# Fitting a nanobody to the helices and loops of SepF

How can one binder suit a surface that mixes charged side chains, greasy patches and exposed backbone? Burying a polar group costs it its water, so covering the nonpolar parts also means finding partners for their polar neighbours. This site on SepF, a cell division protein from Methanomicrobia, poses that problem.

Target sequence: MANKGIIGKLFGSKPADGLDDYTEINLEEIEEAQGSGPAETYVRVGELASLGQIPELKREIYNGNIVIADITPIKGDSLTRDRALKDLKQVALDVSGDIAMINDNQVVVTPMSIKIDRTKFTSK

Starting nanobody: EVQLVESGGGLVQAGGSLRLSCAASGSISSVYYIGWYRQAPGKQRVVVASIFGNRRTGYSNSVKGRFTISRDNAKNTVYLQMNSLKPEDTAVYYCWLLFKDDSSYWGQGTQVTVSS

Predicted starting complex, target first:
Amino acid sequence: MANKGIIGKLFGSKPADGLDDYTEINLEEIEEAQGSGPAETYVRVGELASLGQIPELKREIYNGNIVIADITPIKGDSLTRDRALKDLKQVALDVSGDIAMINDNQVVVTPMSIKIDRTKFTSK
Amino acid sequence: EVQLVESGGGLVQAGGSLRLSCAASGSISSVYYIGWYRQAPGKQRVVVASIFGNRRTGYSNSVKGRFTISRDNAKNTVYLQMNSLKPEDTAVYYCWLLFKDDSSYWGQGTQVTVSS
């Protein structure tokens, strides 16, 4: 059941019995533990559909955020894809950050002091 | 248009300290990214210290622990405090400011020379 992230909760009180196939994630408890107010750093997730969106991604990096970009919309256009990846690499270099493809469709870009560990922490 | 003037460079012995200033001709209250960069002879300009829009600071591994970036909005000035200087820190130092309206400006550079 795991999914790409923690998803809403609900009712959290419904695990009817002790034989749950999965553990529900109660976001309300996480939000209460964090307290109110904006975070210092965000992970921003978005879709990169054209080169015209590169400036917005750069702005997120200069704001100090981590960006995960889905390049699926442009991967079938090798010229656009290669230009986009080159521009993203330059953004990472400009702030001494990092960049990596985390799968065939998604790239992560980080600002200074945040490195992407290429070793997966789960085996196999 | 904003002009930036770096100052505070000079010749210093290894182990010494310098404080660089980057004075802006106008308000820096809308600056959301600040970078100090350096360029050694024959090399590309590289970032050594940053203040990001979320106010987090970052430092390259070569200067972490020795350099401190700061800003003083009342004086429209950005600073780089450089301690424990090494000959490898010899370079022209530049400030770069990125404003919320996406305009950006480089200073003219100030030379730092660290002698052994």
């Amino acid at each position: 059941m795991a999914n790409k992230g923690i998803i809403g909760k609900l009712f959290g009180s419904k695990p009817a019995d002790g034989l749950d196939d999965y553990t529900e994630i109660n976001l309300e408890e996480i939000e209460e533990a964090q307290g109110s107010g904006p975070a210092e750093t965000y992970v921003r997730v978005g879709e990169l559909a054209s080169l015209g969106q590169i400036p917005e991604l750069k702005r997120e990096i200069y704001n100090g955020n981590i960006v995960i970009a889905d390049i699926t919309p442009i991967k079938g256009d090798s010229l656009t894809r290669d230009r986009a990846l080159k521009d993203l690499k330059q953004v990472a270099l400009d702030v001494s950050g990092d960049i990596a493809m985390i799968n065939d469709n998604q790239v992560v870009v980080t600002p200074m002091s945040i490195k992407i560990d290429r070793t997966k922490f789960t085996s196999k | 248009e904003v002009q930036l003037v770096e100052s505070g460079g000079g010749l210093v012995q290894a182990g010494g300290s310098l404080r660089l200033s980057c004075a802006a001709s106008g308000s820096i209250s809308s600056v959301y990214y600040i970078g100090w960069y350096r360029q050694a002879p024959g090399k590309q300009r590289v970032v050594v210290a940053s203040i990001f829009g979320n106010r987090r600071t970052g430092y390259s591994n070569s200067v972490k622990g020795r350099f401190t970036i700061s800003r003083d909005n009342a004086k429209n000035t950005v600073y780089l405090q450089m301690n424990s200087l090494k000959p490898e820190d010899t370079a022209v130092y530049y400030c770069w400011l990125l404003f919320k309206d996406d305009s950006s400006y480089w200073g003219q550079g100030t030379q730092v020379t660290v002698s052994s």

All structures and binding outcomes here are computed, not measured. Numbering runs sequentially along each chain and follows no antibody scheme.

At the start, the binder's Tyr32, Tyr33, Phe52, Trp96 and Leu98 surround SepF's helical Tyr62. Binder Gly53 and Asn54, in CDR2, hydrogen-bond to the target's backbone, while Asp102, in CDR3, pairs with SepF's Arg59. Each round mutates the working design, meaning the best so far, and is compared with it.

## Round 1: Tyr33Asp, Ser50Lys, Gly53Lys, Trp96Phe

Q: True or false: these mutations weaken predicted binding to SepF.

A: True, by a wide margin, so they are dropped. Tyr33, Gly53 and Trp96 all meet SepF's Tyr62 beforehand. Disturbing that cluster may be the cause, but the variant has no reliable pose to inspect.

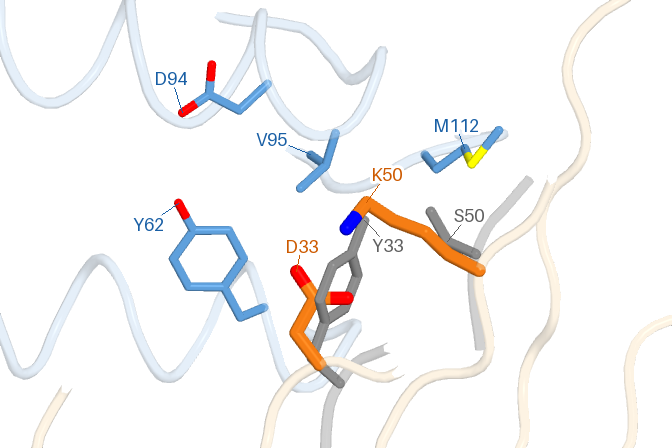
Tyr33Asp and Ser50Lys near SepF's Tyr62, Val95 and Met112, with old side chains gray, new ones orange and target residues blue. In every panel, a dashed line is a polar contact in that particular model; the text counts only contacts that most of the models share.

## Round 2: Arg56Val

Q: Is the Arg56Val variant predicted to be the better binder?

A: No, it is predicted comparable, and Arg56 stays. This CDR2 position trades a hydrogen bond to the backbone of SepF's Met112 for contact with its Glu40, suggesting that the bond is replaceable.

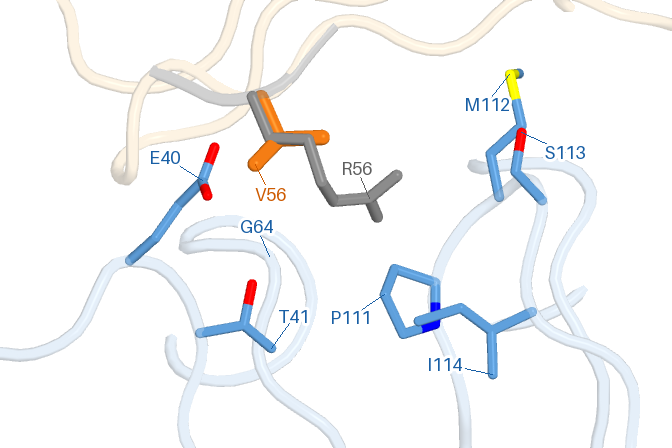
Arg56Val beside SepF's Glu40, Thr41 and Met112.

## Round 3: Tyr32Asn, Arg56Ile, Thr57Leu, Lys100Glu

Q: Might you tell me whether these mutations make a weaker binder?

A: Yes, weaker in the prediction, and none is kept. In CDR1, Tyr32 lies against SepF's Arg59, Tyr62 and Asn63, whereas Asn32 only hydrogen-bonds to that arginine. The pose shifts: Leu57 reaches SepF's Asn63 and Gly64, while Phe52 leaves its Gly64, Val95 and Pro111. The new contacts apparently fail to repay the lost packing.

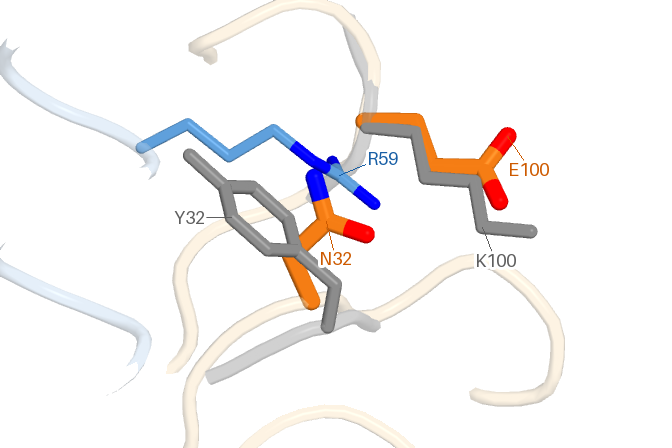
Tyr32Asn and Lys100Glu near SepF's Arg59, with the old binder laid onto the new pose.

## Round 4: Lys100Ser

Q: True or false: Lys100Ser makes the nanobody a weaker binder.

A: False; predicted binding barely shifts, and Lys100 stays. Neither residue at this CDR3 position holds a lasting contact with SepF, which probably explains the indifference.

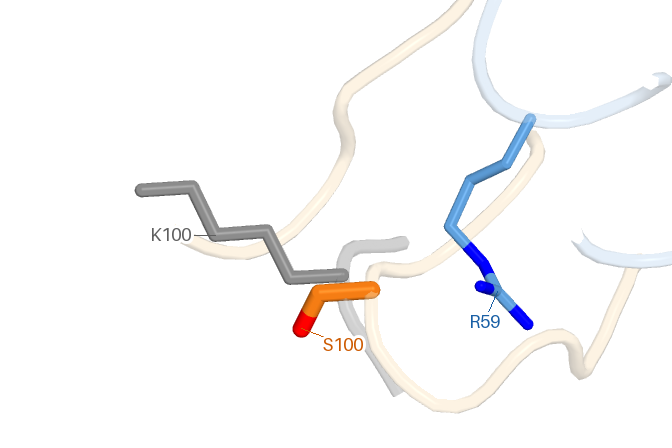
Lys100Ser with SepF's Arg59.

## Round 5: Tyr32Trp, Ser50Ala, Asn54His, Tyr59Phe

Q: Is this variant predicted to bind better?

A: No, predicted worse, so it is set aside. Asn54 hydrogen-bonds to SepF's Thr41 and the backbone of its Glu40, Asn63 and Gly64; His54 keeps none of this. Gly53 and position 32 also lose their hold on SepF's Tyr62. Histidine's ring may fit poorly where a compact amide both donates and accepts bonds.

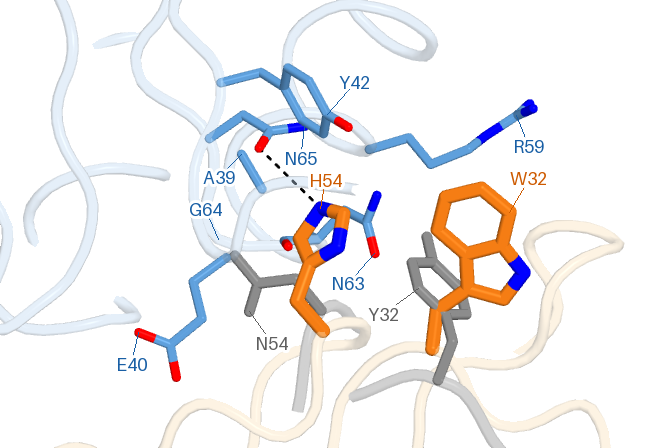
Asn54His and Tyr32Trp near SepF's Glu40, Arg59 and Asn63.

## Round 6: Tyr33Val, Gly53Thr, Arg56Ser, Tyr59Lys

Q: I wonder, do these mutations weaken the binder?

A: Yes, it is predicted far weaker and is discarded. No dependable pose emerges. Valine may be too short to replace Tyr33 against SepF's Tyr62 and Val95, and branched threonine may crowd the backbone bond that Gly53 makes.

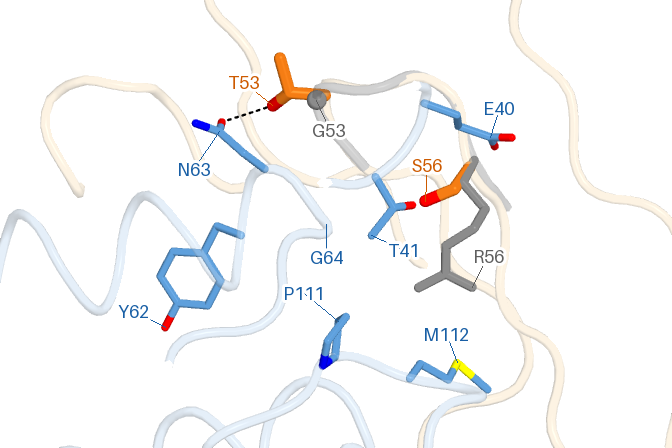
Arg56Ser and Gly53Thr near SepF's Glu40, Tyr62 and Met112.

## Round 7: Tyr32Phe, Ser50Arg, Phe52Tyr, Tyr59Leu

Q: True or false: this combination lowers predicted affinity.

A: True, sharply, and the working design stands. Phe52 normally nestles between SepF's helices and loops, while Ser50 just grazes its Met112. A long arginine at 50 might not fit, but the variant's placement is too uncertain to assign blame.

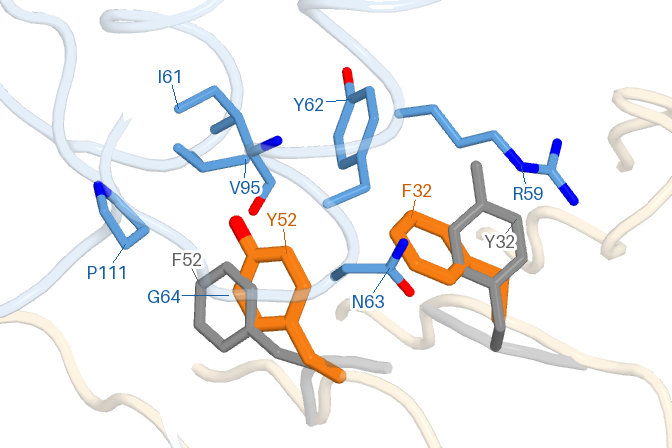
Phe52Tyr and Tyr32Phe laid onto the earlier pose, near SepF's Arg59, Tyr62 and Val95.

## Round 8: Tyr32Ile, Thr57Leu, Gly58Lys, Lys100Ser

Q: Is this variant expected to be the better binder?

A: No, it is predicted worse and is not kept. The binder's new Lys58 rests on SepF's Met112, but Ile32 only brushes the target helix. Binder Asn54, though unchanged, loses SepF's Glu40 and Thr41. These losses may together outweigh the gain.

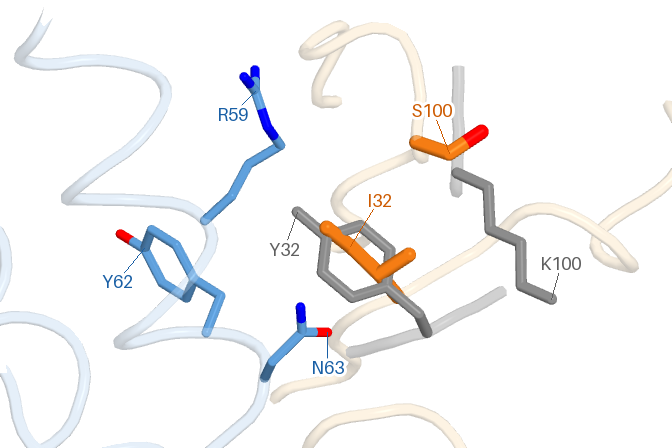
Tyr32Ile and Lys100Ser near SepF's Arg59, Tyr62 and Asn63.

## Round 9: Tyr32Arg, Phe52Tyr, Arg56Ile

Q: Could you tell me if these mutations weaken binding?

A: Yes, predicted binding falls steeply, so they are dropped. Tyr52 gains a bond to the backbone of SepF's Met112 but leaves its Val95, and Ile56 gives up arginine's backbone bond to lean on SepF's Glu40. Arg32 keeps the helix contacts yet puts positive charge beside SepF's Arg59, making repulsion a plausible cause.

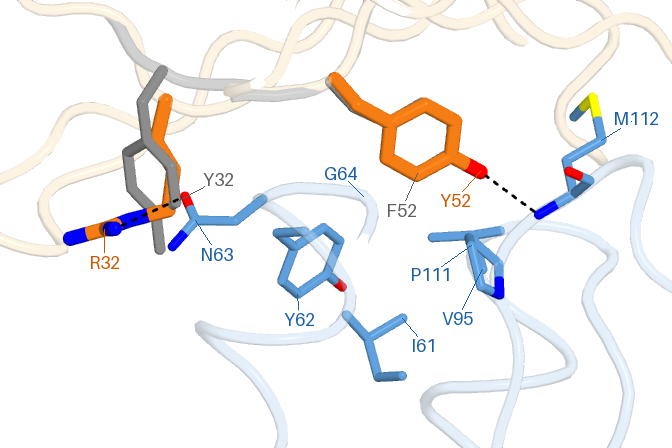
Phe52Tyr and Tyr32Arg near SepF's Tyr62, Asn63 and Met112.

## Round 10: Gly58Trp

Q: True or false: Gly58Trp makes the nanobody a weaker binder.

A: False, it is predicted stronger, and Trp58 enters the working design. Glycine at this CDR2 position scarcely reaches SepF's loops. Tryptophan covers the target's Ser96 and Met112 and hydrogen-bonds to its Ser113. The broad ring seems to more than repay losses elsewhere, including Asn54's bond to SepF's Thr41.

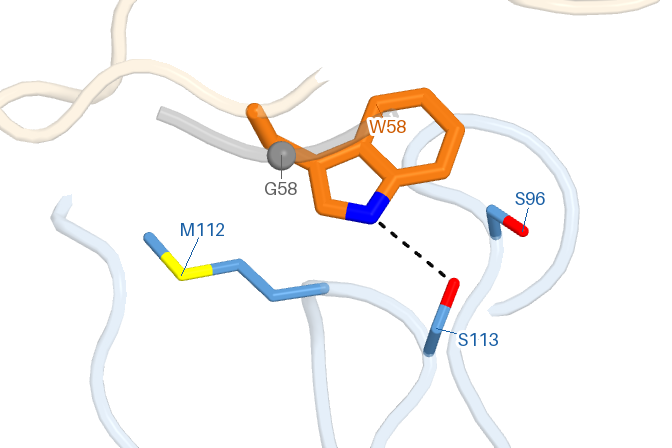
Gly58Trp beside SepF's Ser96, Met112 and Ser113.

## Round 11: Tyr32Ile, Phe52Tyr, Leu98Tyr

Q: Is this variant predicted to be the better binder?

A: Yes, predicted better, and all three mutations carry forward. Tyr52 preserves phenylalanine's packing and adds a bond to the backbone of SepF's Met112. In CDR3, Tyr98 extends beyond SepF's Tyr62 to its Lys58, while Ile32 still meets its Arg59 and Tyr62. No mutation earns sole credit: Ile32 and Tyr52 also appear in earlier losing combinations.

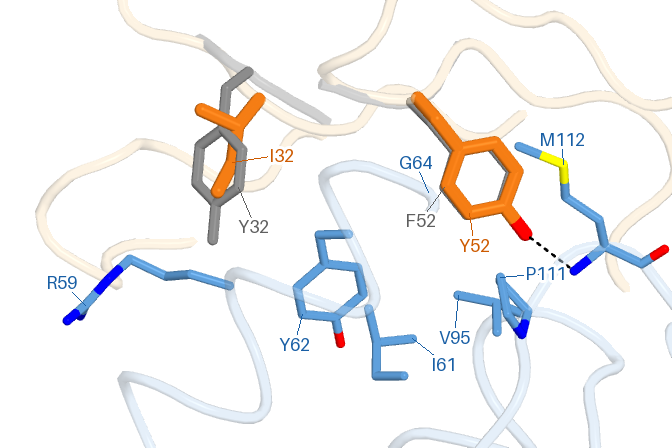
Phe52Tyr and Tyr32Ile near SepF's Arg59, Tyr62 and Met112.

## Round 12: Ile32Met

Q: I was wondering whether Ile32Met makes this a weaker binder.

A: Not weaker, just about equivalent in the prediction, so Ile32 stays. Methionine keeps the same partners and also reaches SepF's Asn63. Either nonpolar side chain seems adequate here.

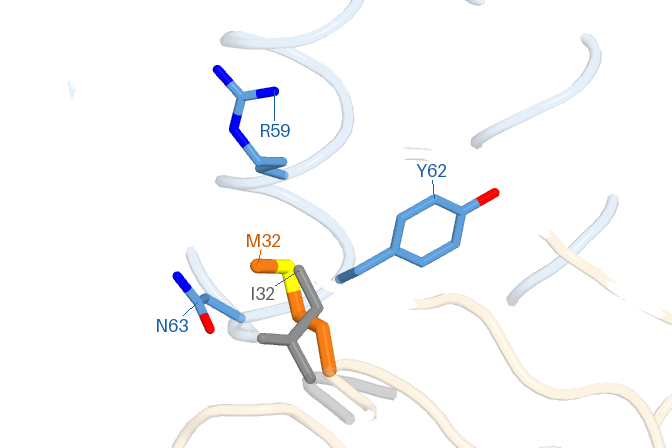
Ile32Met beside SepF's Arg59, Tyr62 and Asn63.

## Round 13: Ile32Asp, Tyr52Glu, Asn54Thr, Asp102Ser

Q: True or false: these mutations weaken modelled binding.

A: True, greatly, and they are discarded. They remove Tyr52's ring, Asn54's amide and the charge with which Asp102 pairs to SepF's Arg59. Burying glutamate near the target's Val95 and Pro111 is probably costly, though no trustworthy pose confirms this.

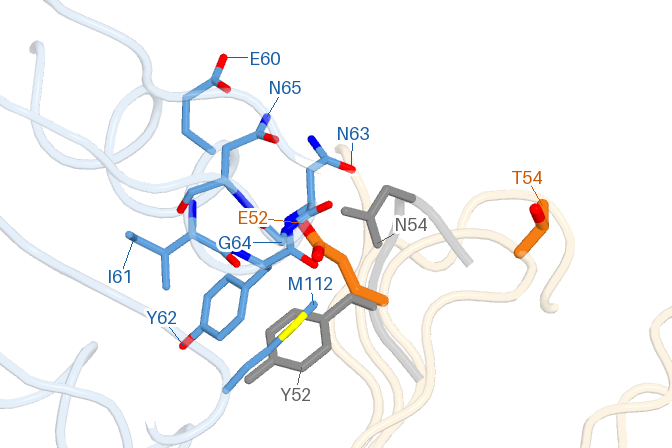
Tyr52Glu and Asn54Thr laid onto the earlier pose, near SepF's Tyr62, Asn63 and Met112.

## Round 14: Ile32Asn, Asn54Gln, Tyr98Phe, Asp102Glu

Q: Is this variant predicted to bind more tightly?

A: No, predicted far worse, and the working design stands. Gln54 loses the bonds to the backbone of SepF's Glu40 and Asn63, suggesting that the amide's reach matters. Phe98 leaves SepF's Lys58, Glu102 lacks the salt bridge to its Arg59, and Asn32 trades its Tyr62 for a bond to its Asn63. Binder Trp58 also loses its bond to SepF's Ser113.

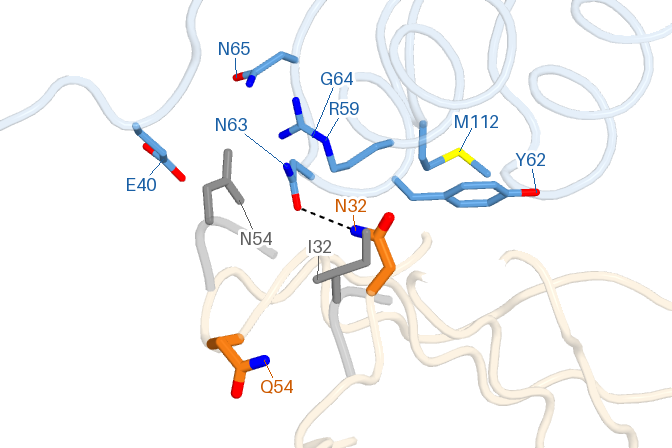
Ile32Asn and Asn54Gln near SepF's Glu40, Arg59 and Asn63.

## Round 15: Tyr33Arg, Gly53Asn, Trp58Leu

Q: Might you tell me if these mutations weaken the binder?

A: Yes, it is predicted far weaker, and none is kept. Leucine cannot match Trp58's spread over SepF's Ser96, Met112 and Ser113, and the other mutations alter partners of its Tyr62. With the pose unresolved, these are only possible causes.

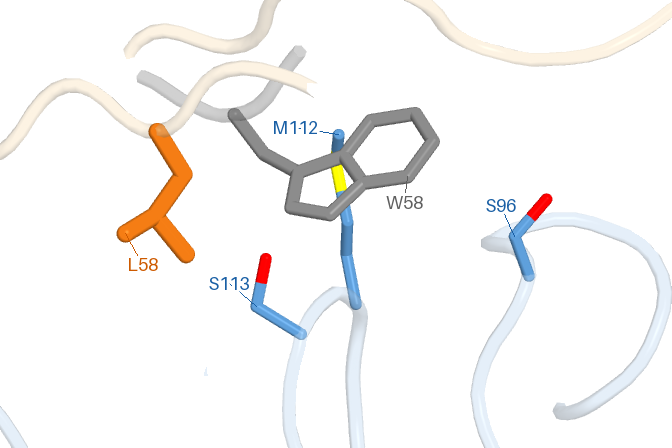
Trp58Leu beside SepF's Ser96, Met112 and Ser113.

## Round 16: Arg55Gly, Arg56Ile, Trp96Arg, Lys100Arg

Q: True or false: this combination makes a weaker binder.

A: False, it is predicted stronger and becomes the working design. In CDR3, Arg96 retains tryptophan's packing against SepF's Tyr62, hydrogen-bonds to it and forms a salt bridge with the target's Asp94. Arg100 makes a backbone hydrogen bond with SepF's Arg59, while Asp102 switches from that residue to SepF's Lys58. Ile56 lies against the target's Ala39 and Met112, and position 55 remains unengaged. Better charge pairing may explain the gain, but no mutation is tested alone.

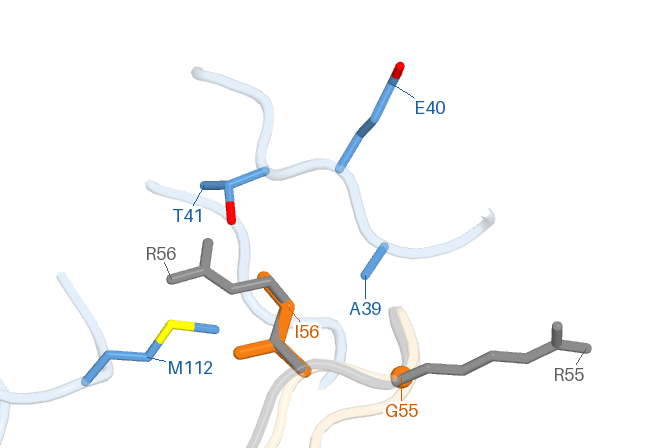
Arg56Ile and Arg55Gly near SepF's Ala39, Glu40 and Met112.

## Round 17: Asn54Ile, Trp58Met, Arg96Asn, Tyr98Arg

Q: Is this variant predicted to be the better binder?

A: No, predicted far worse, so it is dropped. Ile54 and Asn96 disengage, giving up the backbone bonds and the salt bridge to SepF's Asp94, respectively. Met58 retains only SepF's Met112, and Arg98 only its Tyr62. Lost polar pairing and reduced ring coverage probably both contribute.

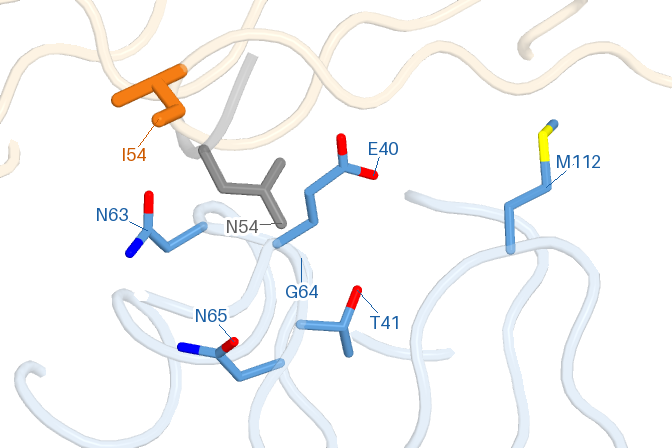
Asn54Ile near SepF's Glu40, Asn63 and Gly64.

## What SepF asks of a binder

The best design is that of round 16, predicted to bind far better than the start. It carries Tyr32Ile, Phe52Tyr, Arg55Gly, Arg56Ile, Gly58Trp, Trp96Arg, Leu98Tyr and Lys100Arg.

Final sequence: EVQLVESGGGLVQAGGSLRLSCAASGSISSVIYIGWYRQAPGKQRVVVASIYGNGITWYSNSVKGRFTISRDNAKNTVYLQMNSLKPEDTAVYYCRLYFRDDSSYWGQGTQVTVSS

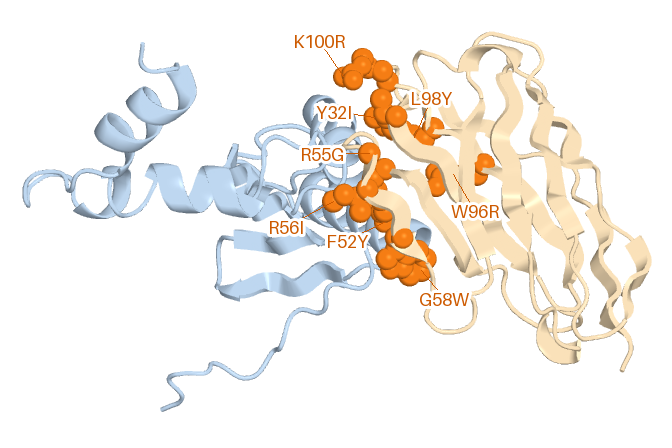
The final complex, with SepF pale blue, the binder pale orange and side chains that differ from the start as orange spheres.

The predictions favor surrounding SepF's Tyr62 with tyrosines at binder positions 33, 52 and 98, plus isoleucine or methionine at 32. They favor tryptophan at binder position 58, over the target's Met112 loop, the only gain traced to a single mutation. Binder Gly53 and Asn54 supply hydrogen bonds to the target's backbone, while Arg96 and Asp102 complement SepF's Asp94 and Lys58. Binder positions 56 and 100 tolerate some variety.

The predictions disfavor replacing the binder's Asn54, changing Tyr33 and Gly53 together, or placing charged side chains at 32, 50 or 52. Each of these warnings comes from combined mutations, so the cost of any one change remains an inference.